# Fitting a helical minibinder to a loop-rich surface

The target is a DUF4440 domain-containing protein from Nocardia seriolae, and the site is built mostly of loops, mixing nonpolar side chains with glycines, threonines and glutamates. The chemical problem is to cover this uneven surface without crowding it or stripping polar groups of water. The binder is a 93-residue minibinder. All structures and binding effects here come from computation, not experiment.

Target sequence: MSTTDTTVARFLDRLADAWKTNDGTALAELFTTDGSIINPFGERADGRPAIAAMYTRYFEGMLAGTTTTCTLDTLRPVSDTTALLDAEQIITAFTGETALAVHLSALLHRDGDTWQFIDCRPYVPASRP

Starting binder: PDINMELFNVFILIYKIGDPELIEESDDYNKKAVKTYKENGSTFEVSEMSYSFLIKVYERVEELIKEGDNSDDLIELLELVEELIEIFREILQ

Computed backbone of the complex, before any changes:
Amino acid sequence: MSTTDTTVARFLDRLADAWKTNDGTALAELFTTDGSIINPFGERADGRPAIAAMYTRYFEGMLAGTTTTCTLDTLRPVSDTTALLDAEQIITAFTGETALAVHLSALLHRDGDTWQFIDCRPYVPASRP
Amino acid sequence: PDINMELFNVFILIYKIGDPELIEESDDYNKKAVKTYKENGSTFEVSEMSYSFLIKVYERVEELIKEGDNSDDLIELLELVEELIEIFREILQ
Repeated sequence: MSTTDTTVARFLDRLADAWKTNDGTALAELFTTDGSIINPFGERADGRPAIAAMYTRYFEGMLAGTTTTCTLDTLRPVSDTTALLDAEQIITAFTGETALAVHLSALLHRDGDTWQFIDCRPYVPASRP
Repeated sequence: PDINMELFNVFILIYKIGDPELIEESDDYNKKAVKTYKENGSTFEVSEMSYSFLIKVYERVEELIKEGDNSDDLIELLELVEELIEIFREILQ
């Protein structure tokens, strides 16, 4: 695993740690100031306050009590400070059983050894013949 | 798929349908189920709550259908809820 892969894996661990708190503000801090998310329902949040509000709403509903793990699939550099992330996210219900598998497609910003989401696009892959 | 994944598919469909009454029932169920489980660890009590929730979803879906809604998402939700109700009925017996 490359040094770059190691720093991105550490960022994905930070995502898991933030999710465990079920605190929407903690999730929003993983984004750049002007970052964005479009969730699997097509709802869009721009900027950290909106992102925090969206996560908070879901942590007060269907994501309540959940945890997550994210596994790096691929990381493709786009520029010196940006990369495209593909990762598998498993969301675990409060009972400890798997609830949902999500694919994360995201543009990341790099500052030294740290990473943030610029744009995060989680989706649930559709079944196809 | 296991029961938890199927139950999360219910939540997904409720949010896609966007009916405010279904969303409220789903959010209320999730908050209370998490609280109950954290307080006593009882999967049986949570299962009772899941069953009650699914009955409420079924009843609301039937109302929406009678009002003329026949969207694919709503029909899929009805079928899933009917299946899950039977599963939980067996668990609770």

Each mutant is made from the best design so far and compared with it. Mutated residues always belong to the binder, and the partners they touch belong to the target.

## Helix 4 and the two contact helices

Asp73Asn removes a charge in helix 4, where the aspartate has no steady partner. The predicted outcome is no real change in binding. Asparagine finds no partner either, which probably explains the indifference, and the starting design stays.

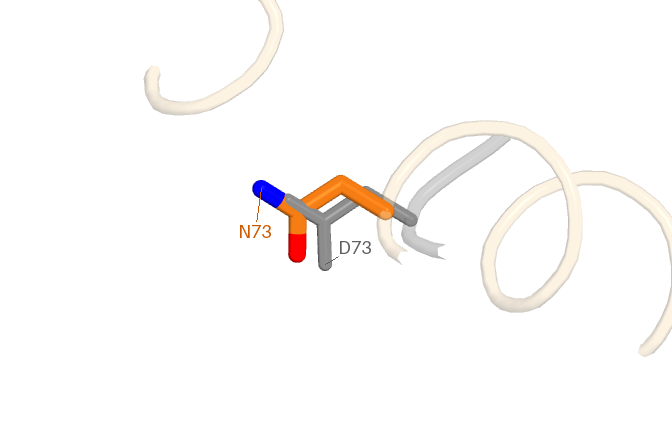
Asp73Asn has no target residue close enough to draw; in these close-ups, old side chains are gray, new ones orange and target residues blue. Throughout, dashed lines are the polar contacts of just the one model drawn; some don't hold up in repeat predictions, and the text doesn't count them.

Ile12Phe, Asp27Tyr and Tyr37Leu alter residues that touch, respectively, Phe41 and Leu100, Gly61, and Phe94 and Thr95. The mutant's modelled hold on the target is far looser. It cannot be placed reliably, so contacts offer no explanation.

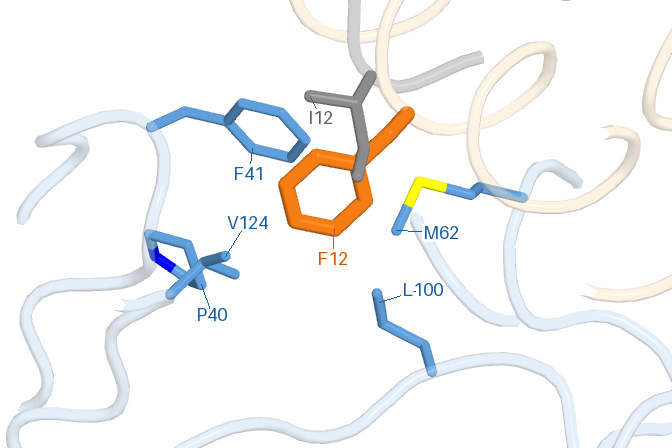
Ile12Phe is shown with target Pro40, Phe41, Met62 and Leu100.

Asn4Leu, Phe8Leu and Phe11Gln all lie in helix 1, where Asn4 meets Glu97, Phe8 meets Met62, Ala93 and Ala99, and Phe11 meets Met62. Predicted affinity falls sharply. Leu4 adds Thr98, but Leu8 reaches only Leu100, Gln11 just grazes Met62, and the binder's Met5 loses Ala99. Uncovering the nonpolar Met62 is a plausible cost.

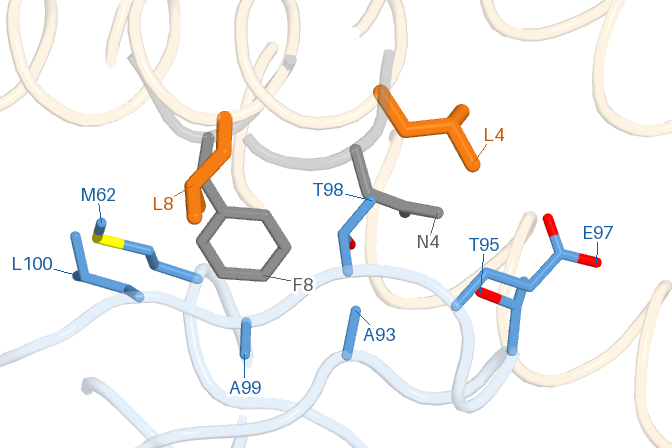
Asn4Leu and Phe8Leu are shown with target Met62, Ala93, Glu97, Thr98, Ala99 and Leu100.

Phe8Met alone replaces the ring lying against Met62, Ala93 and Ala99. Computed affinity is essentially flat, and the mutation is not kept. Methionine retains Met62 and Ala99 and trades Ala93 for Leu100, suggesting that a flexible nonpolar chain can stand in for the ring.

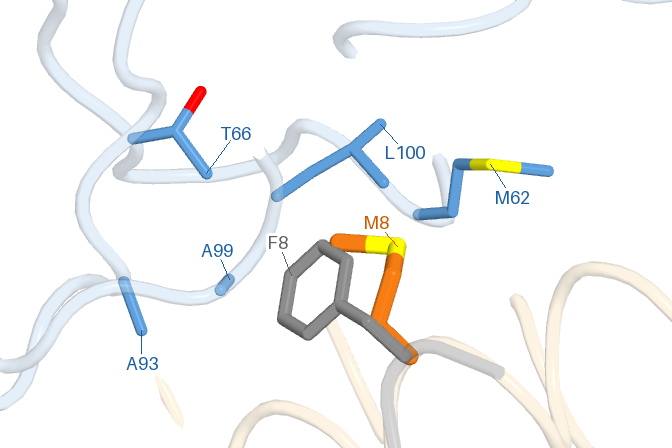
Phe8Met is shown with target Met62, Ala93, Ala99 and Leu100.

Tyr15Phe removes a hydroxyl from a ring touching Phe41, Tyr58 and Met62, while Ala33Tyr enlarges a residue beside Phe94. Carrying both, the binder is expected to be severely impaired. No dependable pose emerges, and the lost hydroxyl cannot be separated from the added bulk.

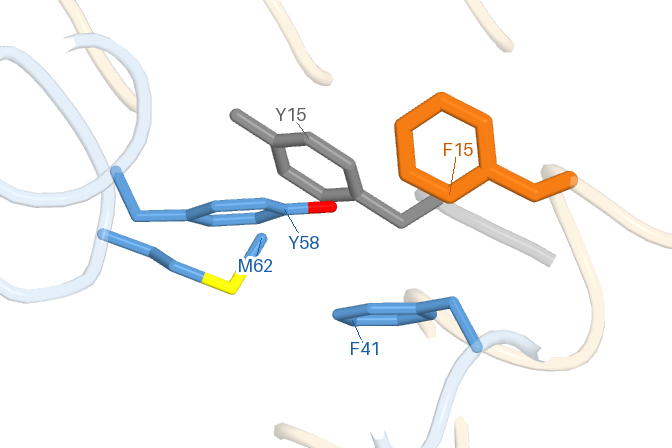
Tyr15Phe is shown with target Phe41, Tyr58 and Met62.

Phe8Trp puts a larger ring where phenylalanine touches Met62, Ala93 and Ala99. The predicted interaction is weaker. Tryptophan keeps Met62 and Ala93 and reaches Leu63, Thr66, Thr98 and Leu100, but leaves Ala99. The double ring may be too bulky to seat well: touching more does not mean fitting better.

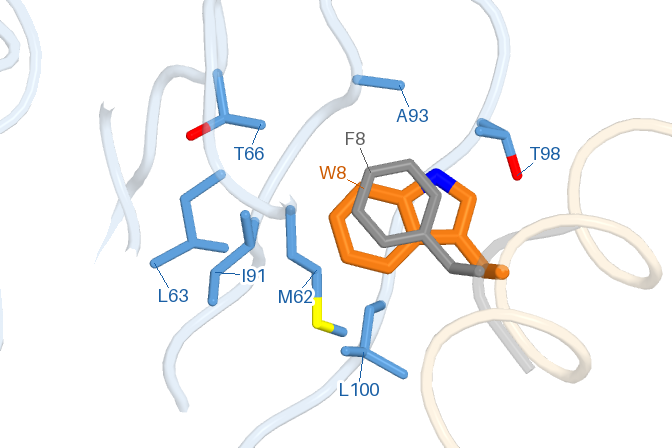
Phe8Trp is shown with target Met62, Leu63, Thr66, Ala93, Thr98 and Leu100.

Met5Leu, Phe8Ile and Tyr37Met change the residues facing Thr98 and Ala99, the Met62 patch, and Phe94 and Thr95, respectively. The outcome is a large predicted loss of binding. The model settles on no clear pose, so the cause is open, but nonpolar replacements are evidently not enough.

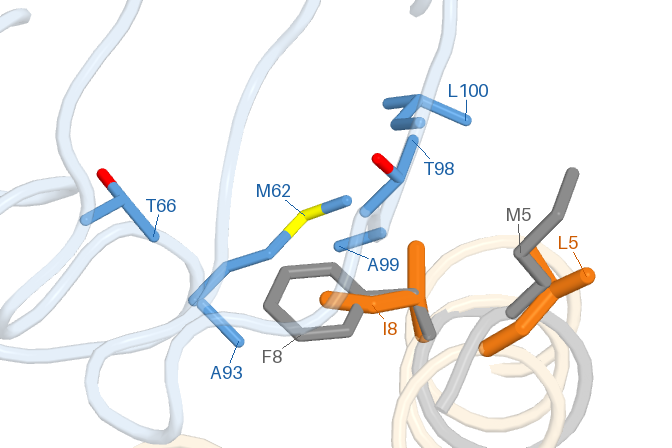
Phe8Ile and Met5Leu are shown with target Met62, Ala93, Thr98, Ala99 and Leu100.

Ile12Leu reshapes the side chain against Phe41 and Leu100, and Asp27Gly removes the one against Gly61. The computed hold is much looser. Leu12 keeps its partners and adds Met62, while Gly27 only brushes Glu60 and Gly61. The binder's Met5 loses Ala99, and its Asp2 comes near the like-charged Glu97. Glycine may also destabilize helix 2.

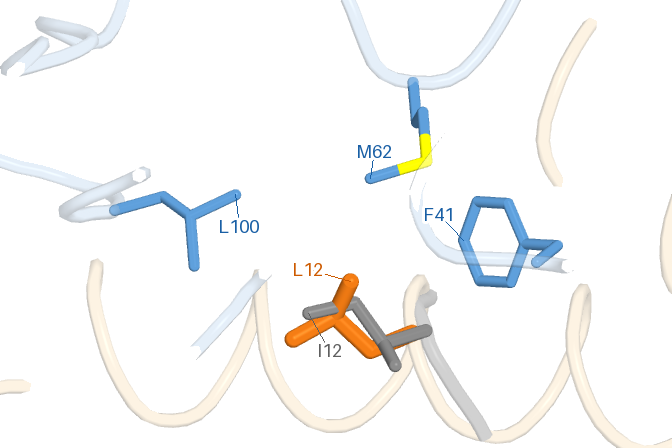
Ile12Leu is shown with target Phe41, Met62 and Leu100.

## The rim of the site

Asn4Asp changes the neighbor of Glu97, Lys16Phe replaces a lysine that scarcely reaches Phe41, and Val34Leu extends a residue over Ala64, Gly65 and Phe94. Predicted affinity rises, and this mutant becomes the best design so far. Asp4 stays by Glu97, adds Ala93 and hydrogen-bonds to Thr95. Phe16 rests on Pro40 and Phe41, Leu34 keeps the valine's partners, and the binder's Phe8 gains Leu100. The hydrogen bond and the ring packing could both help, though neither is tested alone.

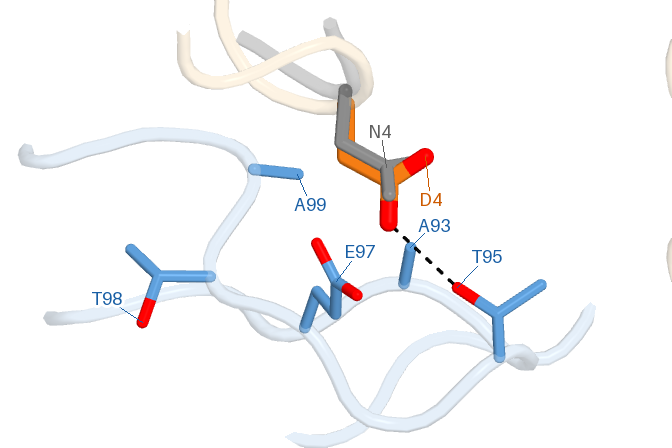
Asn4Asp is shown with target Ala93, Thr95 and Glu97.

Met5Leu, Ile12Val and Leu34Phe alter residues touching, respectively, Ala99, Phe41 and Leu100, and Ala64, Gly65 and Phe94. Computed affinity is down. Leu5 and Phe34 keep those partners, but Val12 loses Phe41 and the binder's Lys31 leaves Glu60. These changes do not single out a cause.

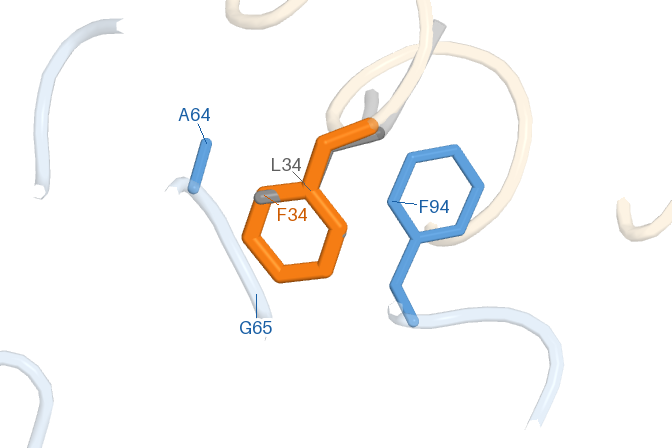
Leu34Phe is shown with target Ala64, Gly65 and Phe94.

Phe8Gly removes the ring against Met62, Ala99 and Leu100, Phe16Gln removes the ring against Pro40 and Phe41, and Leu34Ile moves a branch point beside Phe94. With these mutations, predicted binding is greatly impaired. There is no reliable pose to inspect, although losing both rings plausibly sacrifices much nonpolar packing.

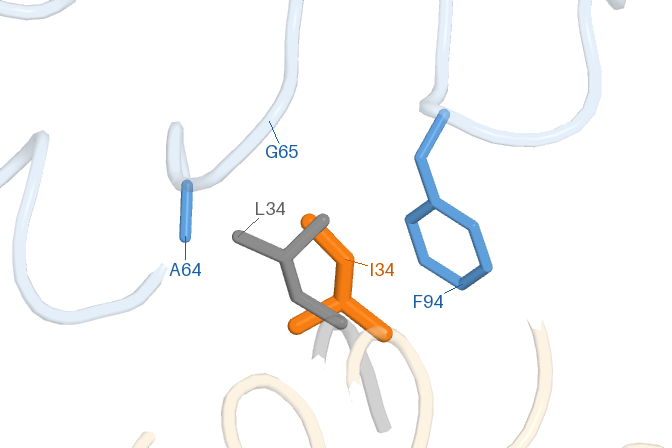
Leu34Ile is shown with target Ala64, Gly65 and Phe94.

Phe11Trp, Phe16Leu and Leu34Met change the residues on Met62, on Pro40 and Phe41, and on Ala64, Gly65 and Phe94, respectively. The modelled interaction is far weaker. Trp11 spreads to Phe41 and Tyr58, Leu16 loses Pro40, and Met34 keeps the same partners. Crowding at position 11 or thinner coverage at 16 could contribute.

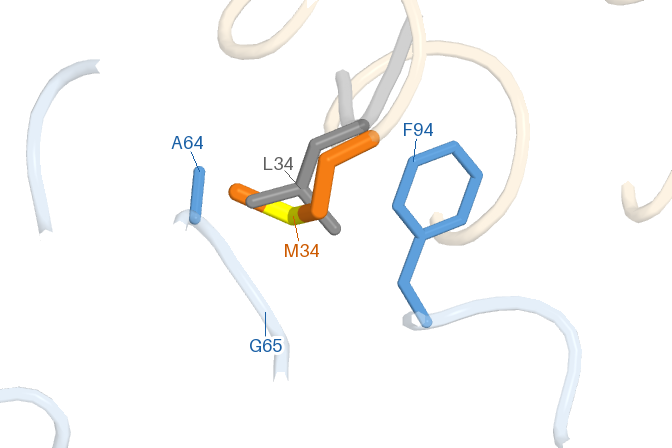
Leu34Met is shown with target Ala64, Gly65 and Phe94.

## Helix 2 along the target's loops

Asp2Asn neutralizes a charge near Glu97, Asn30Asp adds one against Gly61 and Met62, and Tyr37Val shortens the residue on Phe94 and Thr95. The expected outcome is a heavy loss of binding. The pose is uncertain, so one can only speculate that a carboxylate near the target's Glu60, or the missing ring, outweighs any relief of repulsion.

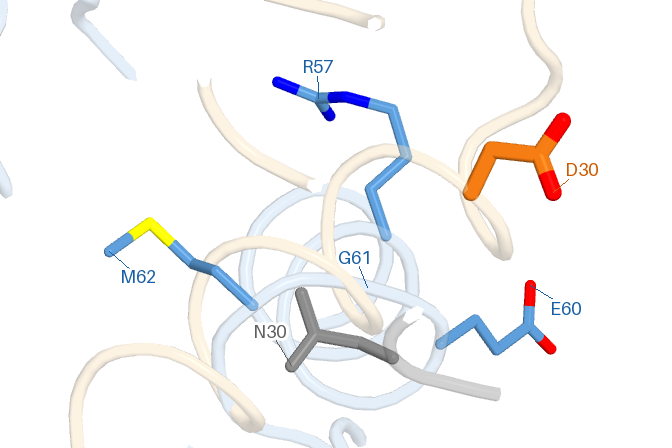
Asn30Asp, with the mutant laid onto the earlier design's pose, is shown with target Arg57, Glu60, Gly61 and Met62.

Phe11Met and Tyr37Asn replace the rings on Met62 and on Phe94 and Thr95. The predicted hold is far looser. Met11 hardly reaches Met62, and Asn37 hardly reaches Phe94. Elsewhere in the binder, Met5 loses Ala99 and Ile12 loses Phe41, while Asp4 packs against Thr95 and Asn30 hydrogen-bonds to the Gly61 backbone. These gains apparently cannot repay the lost packing.

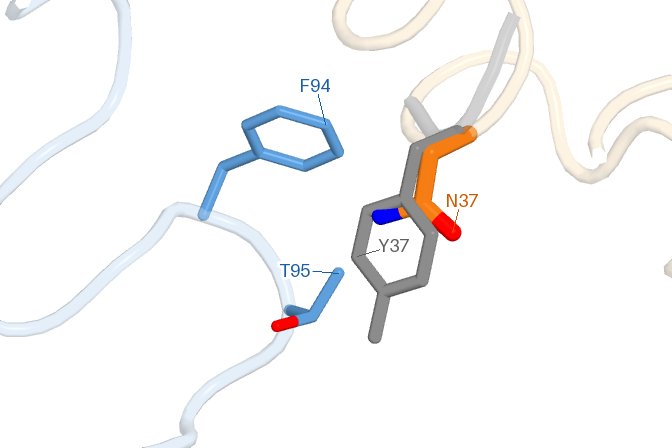
Tyr37Asn is shown with target Phe94 and Thr95.

Leu34His brings a polar ring to the position facing Ala64, Gly65 and Phe94. Computed affinity holds about steady, and leucine stays. Histidine touches the same partners, suggesting that this spot tolerates some polarity.

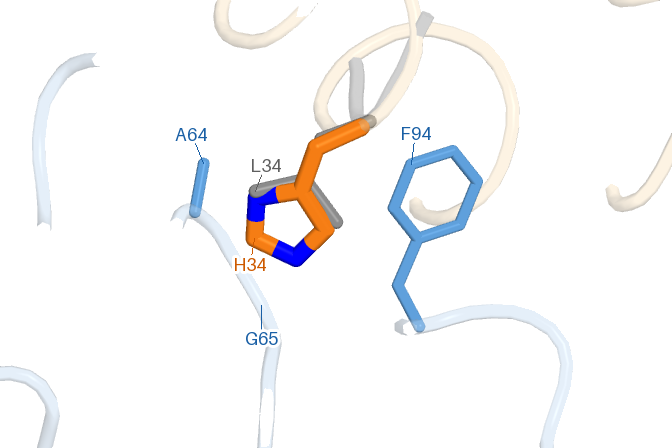
Leu34His is shown with target Ala64, Gly65 and Phe94.

## Helix 1 from the Phe41 loop to the Leu100 strand

Phe8Tyr adds a hydroxyl to the ring against Met62, Ala99 and Leu100. Predicted affinity is up, making this the best design so far. Tyrosine keeps those partners and also reaches Ala93, while the binder's Met5 gains Thr98. No new hydrogen bond appears, so the likely benefit is fit: a little more reach than phenylalanine without tryptophan's width.

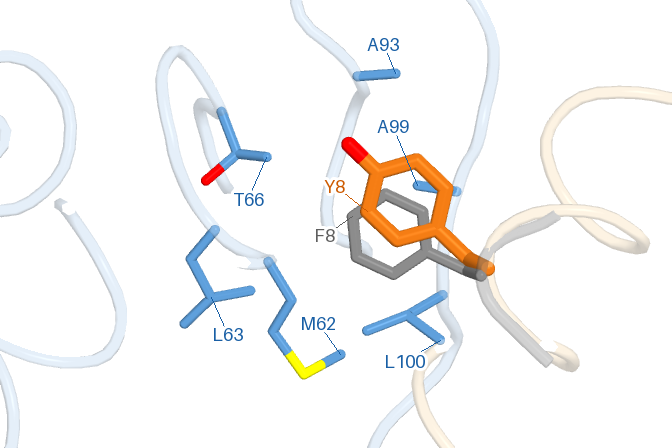
Phe8Tyr is shown with target Met62, Ala93, Ala99 and Leu100.

Ile12Glu places a charge against Phe41 and Leu100, Phe16Met replaces a ring on Phe41, and Asn30Gln lengthens the residue on Gly61 and Met62. Carrying these, the binder is strongly impaired in predicted binding. Met16 and Gln30 keep their partners, but the pose shifts, Glu12 loses Phe41 and the binder's Met5 loses Ala99. Burying a carboxylate against Leu100 is a likely penalty.

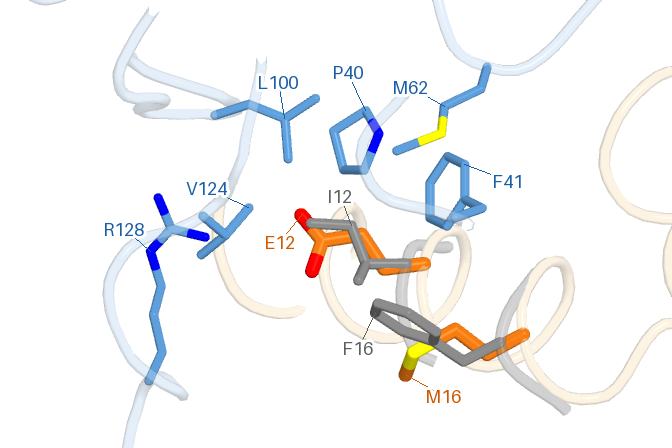
Ile12Glu and Phe16Met are shown with target Pro40, Phe41, Met62 and Leu100.

Asp4Thr replaces the residue that hydrogen-bonds to Thr95 and touches Glu97, and Ile12Val trims the one on Phe41 and Leu100. The predicted interaction is stronger, and both mutations are kept. Thr4 retains only Glu97, Val12 retains only Leu100, and the binder's Ala33 leaves Phe94. Lost contacts do not explain a gain, but removing a negative charge beside Glu97 might. Ile12Val also appears in an earlier, poorer mutant, so its own effect is unresolved.

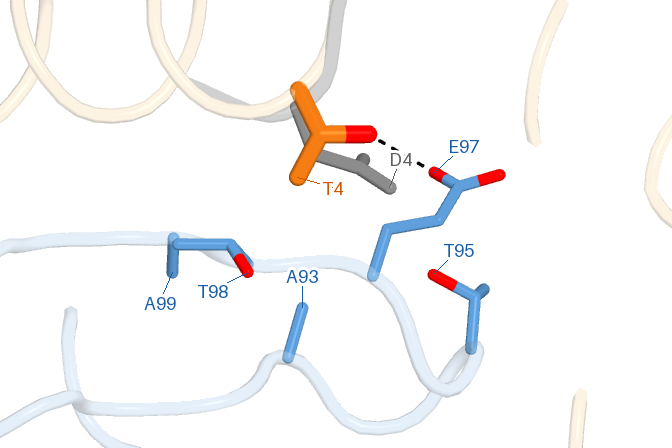
Asp4Thr is shown with target Ala93, Thr95 and Glu97.

## What the target wants

The best design overall carries Asn4Thr, Phe8Tyr, Ile12Val, Lys16Phe and Val34Leu. It is predicted to bind far better than the start, with a confidently modelled interface.

Final binder: PDITMELYNVFVLIYFIGDPELIEESDDYNKKALKTYKENGSTFEVSEMSYSFLIKVYERVEELIKEGDNSDDLIELLELVEELIEIFREILQ

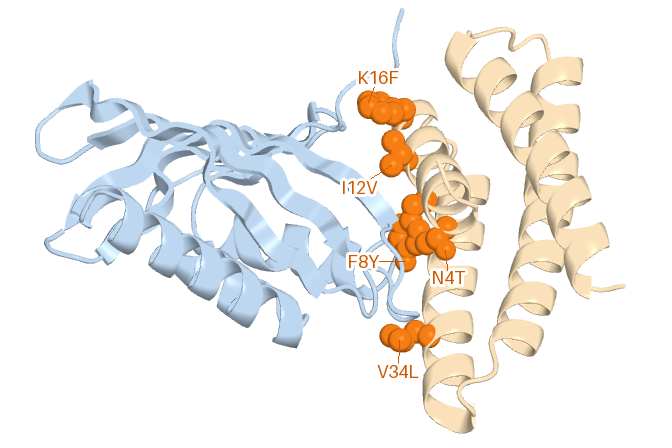
The final complex shows the target in pale blue and the binder in pale orange, with side chains that differ from the start as orange spheres.

The predictions favor a largely aromatic face on binder helix 1. Position 8 has the clearest evidence: against the target's Ala93, Ala99 and Leu100, tyrosine improves on phenylalanine, methionine roughly matches phenylalanine, and tryptophan does worse. The binder's Phe11, Tyr15 and Phe16 together cover the target's Pro40, Phe41, Tyr58 and Met62. Compact valine or isoleucine suits position 12 against Leu100, methionine at 5 lies along Thr98 and Ala99, and neutral threonine suits position 4 beside Glu97.

On binder helix 2, the predictions favor keeping Tyr37 on the target's Phe94 and Thr95, leucine or histidine at 34, and the polar Asp27, Asn30 and Lys31 along Glu60 to Met62. They argue against oversized rings at position 8 and, more tentatively because the mutations come in groups, against charge at 12 or 30, glycine in the contact helices, and giving up the aromatic residues at 11, 15, 16 and 37.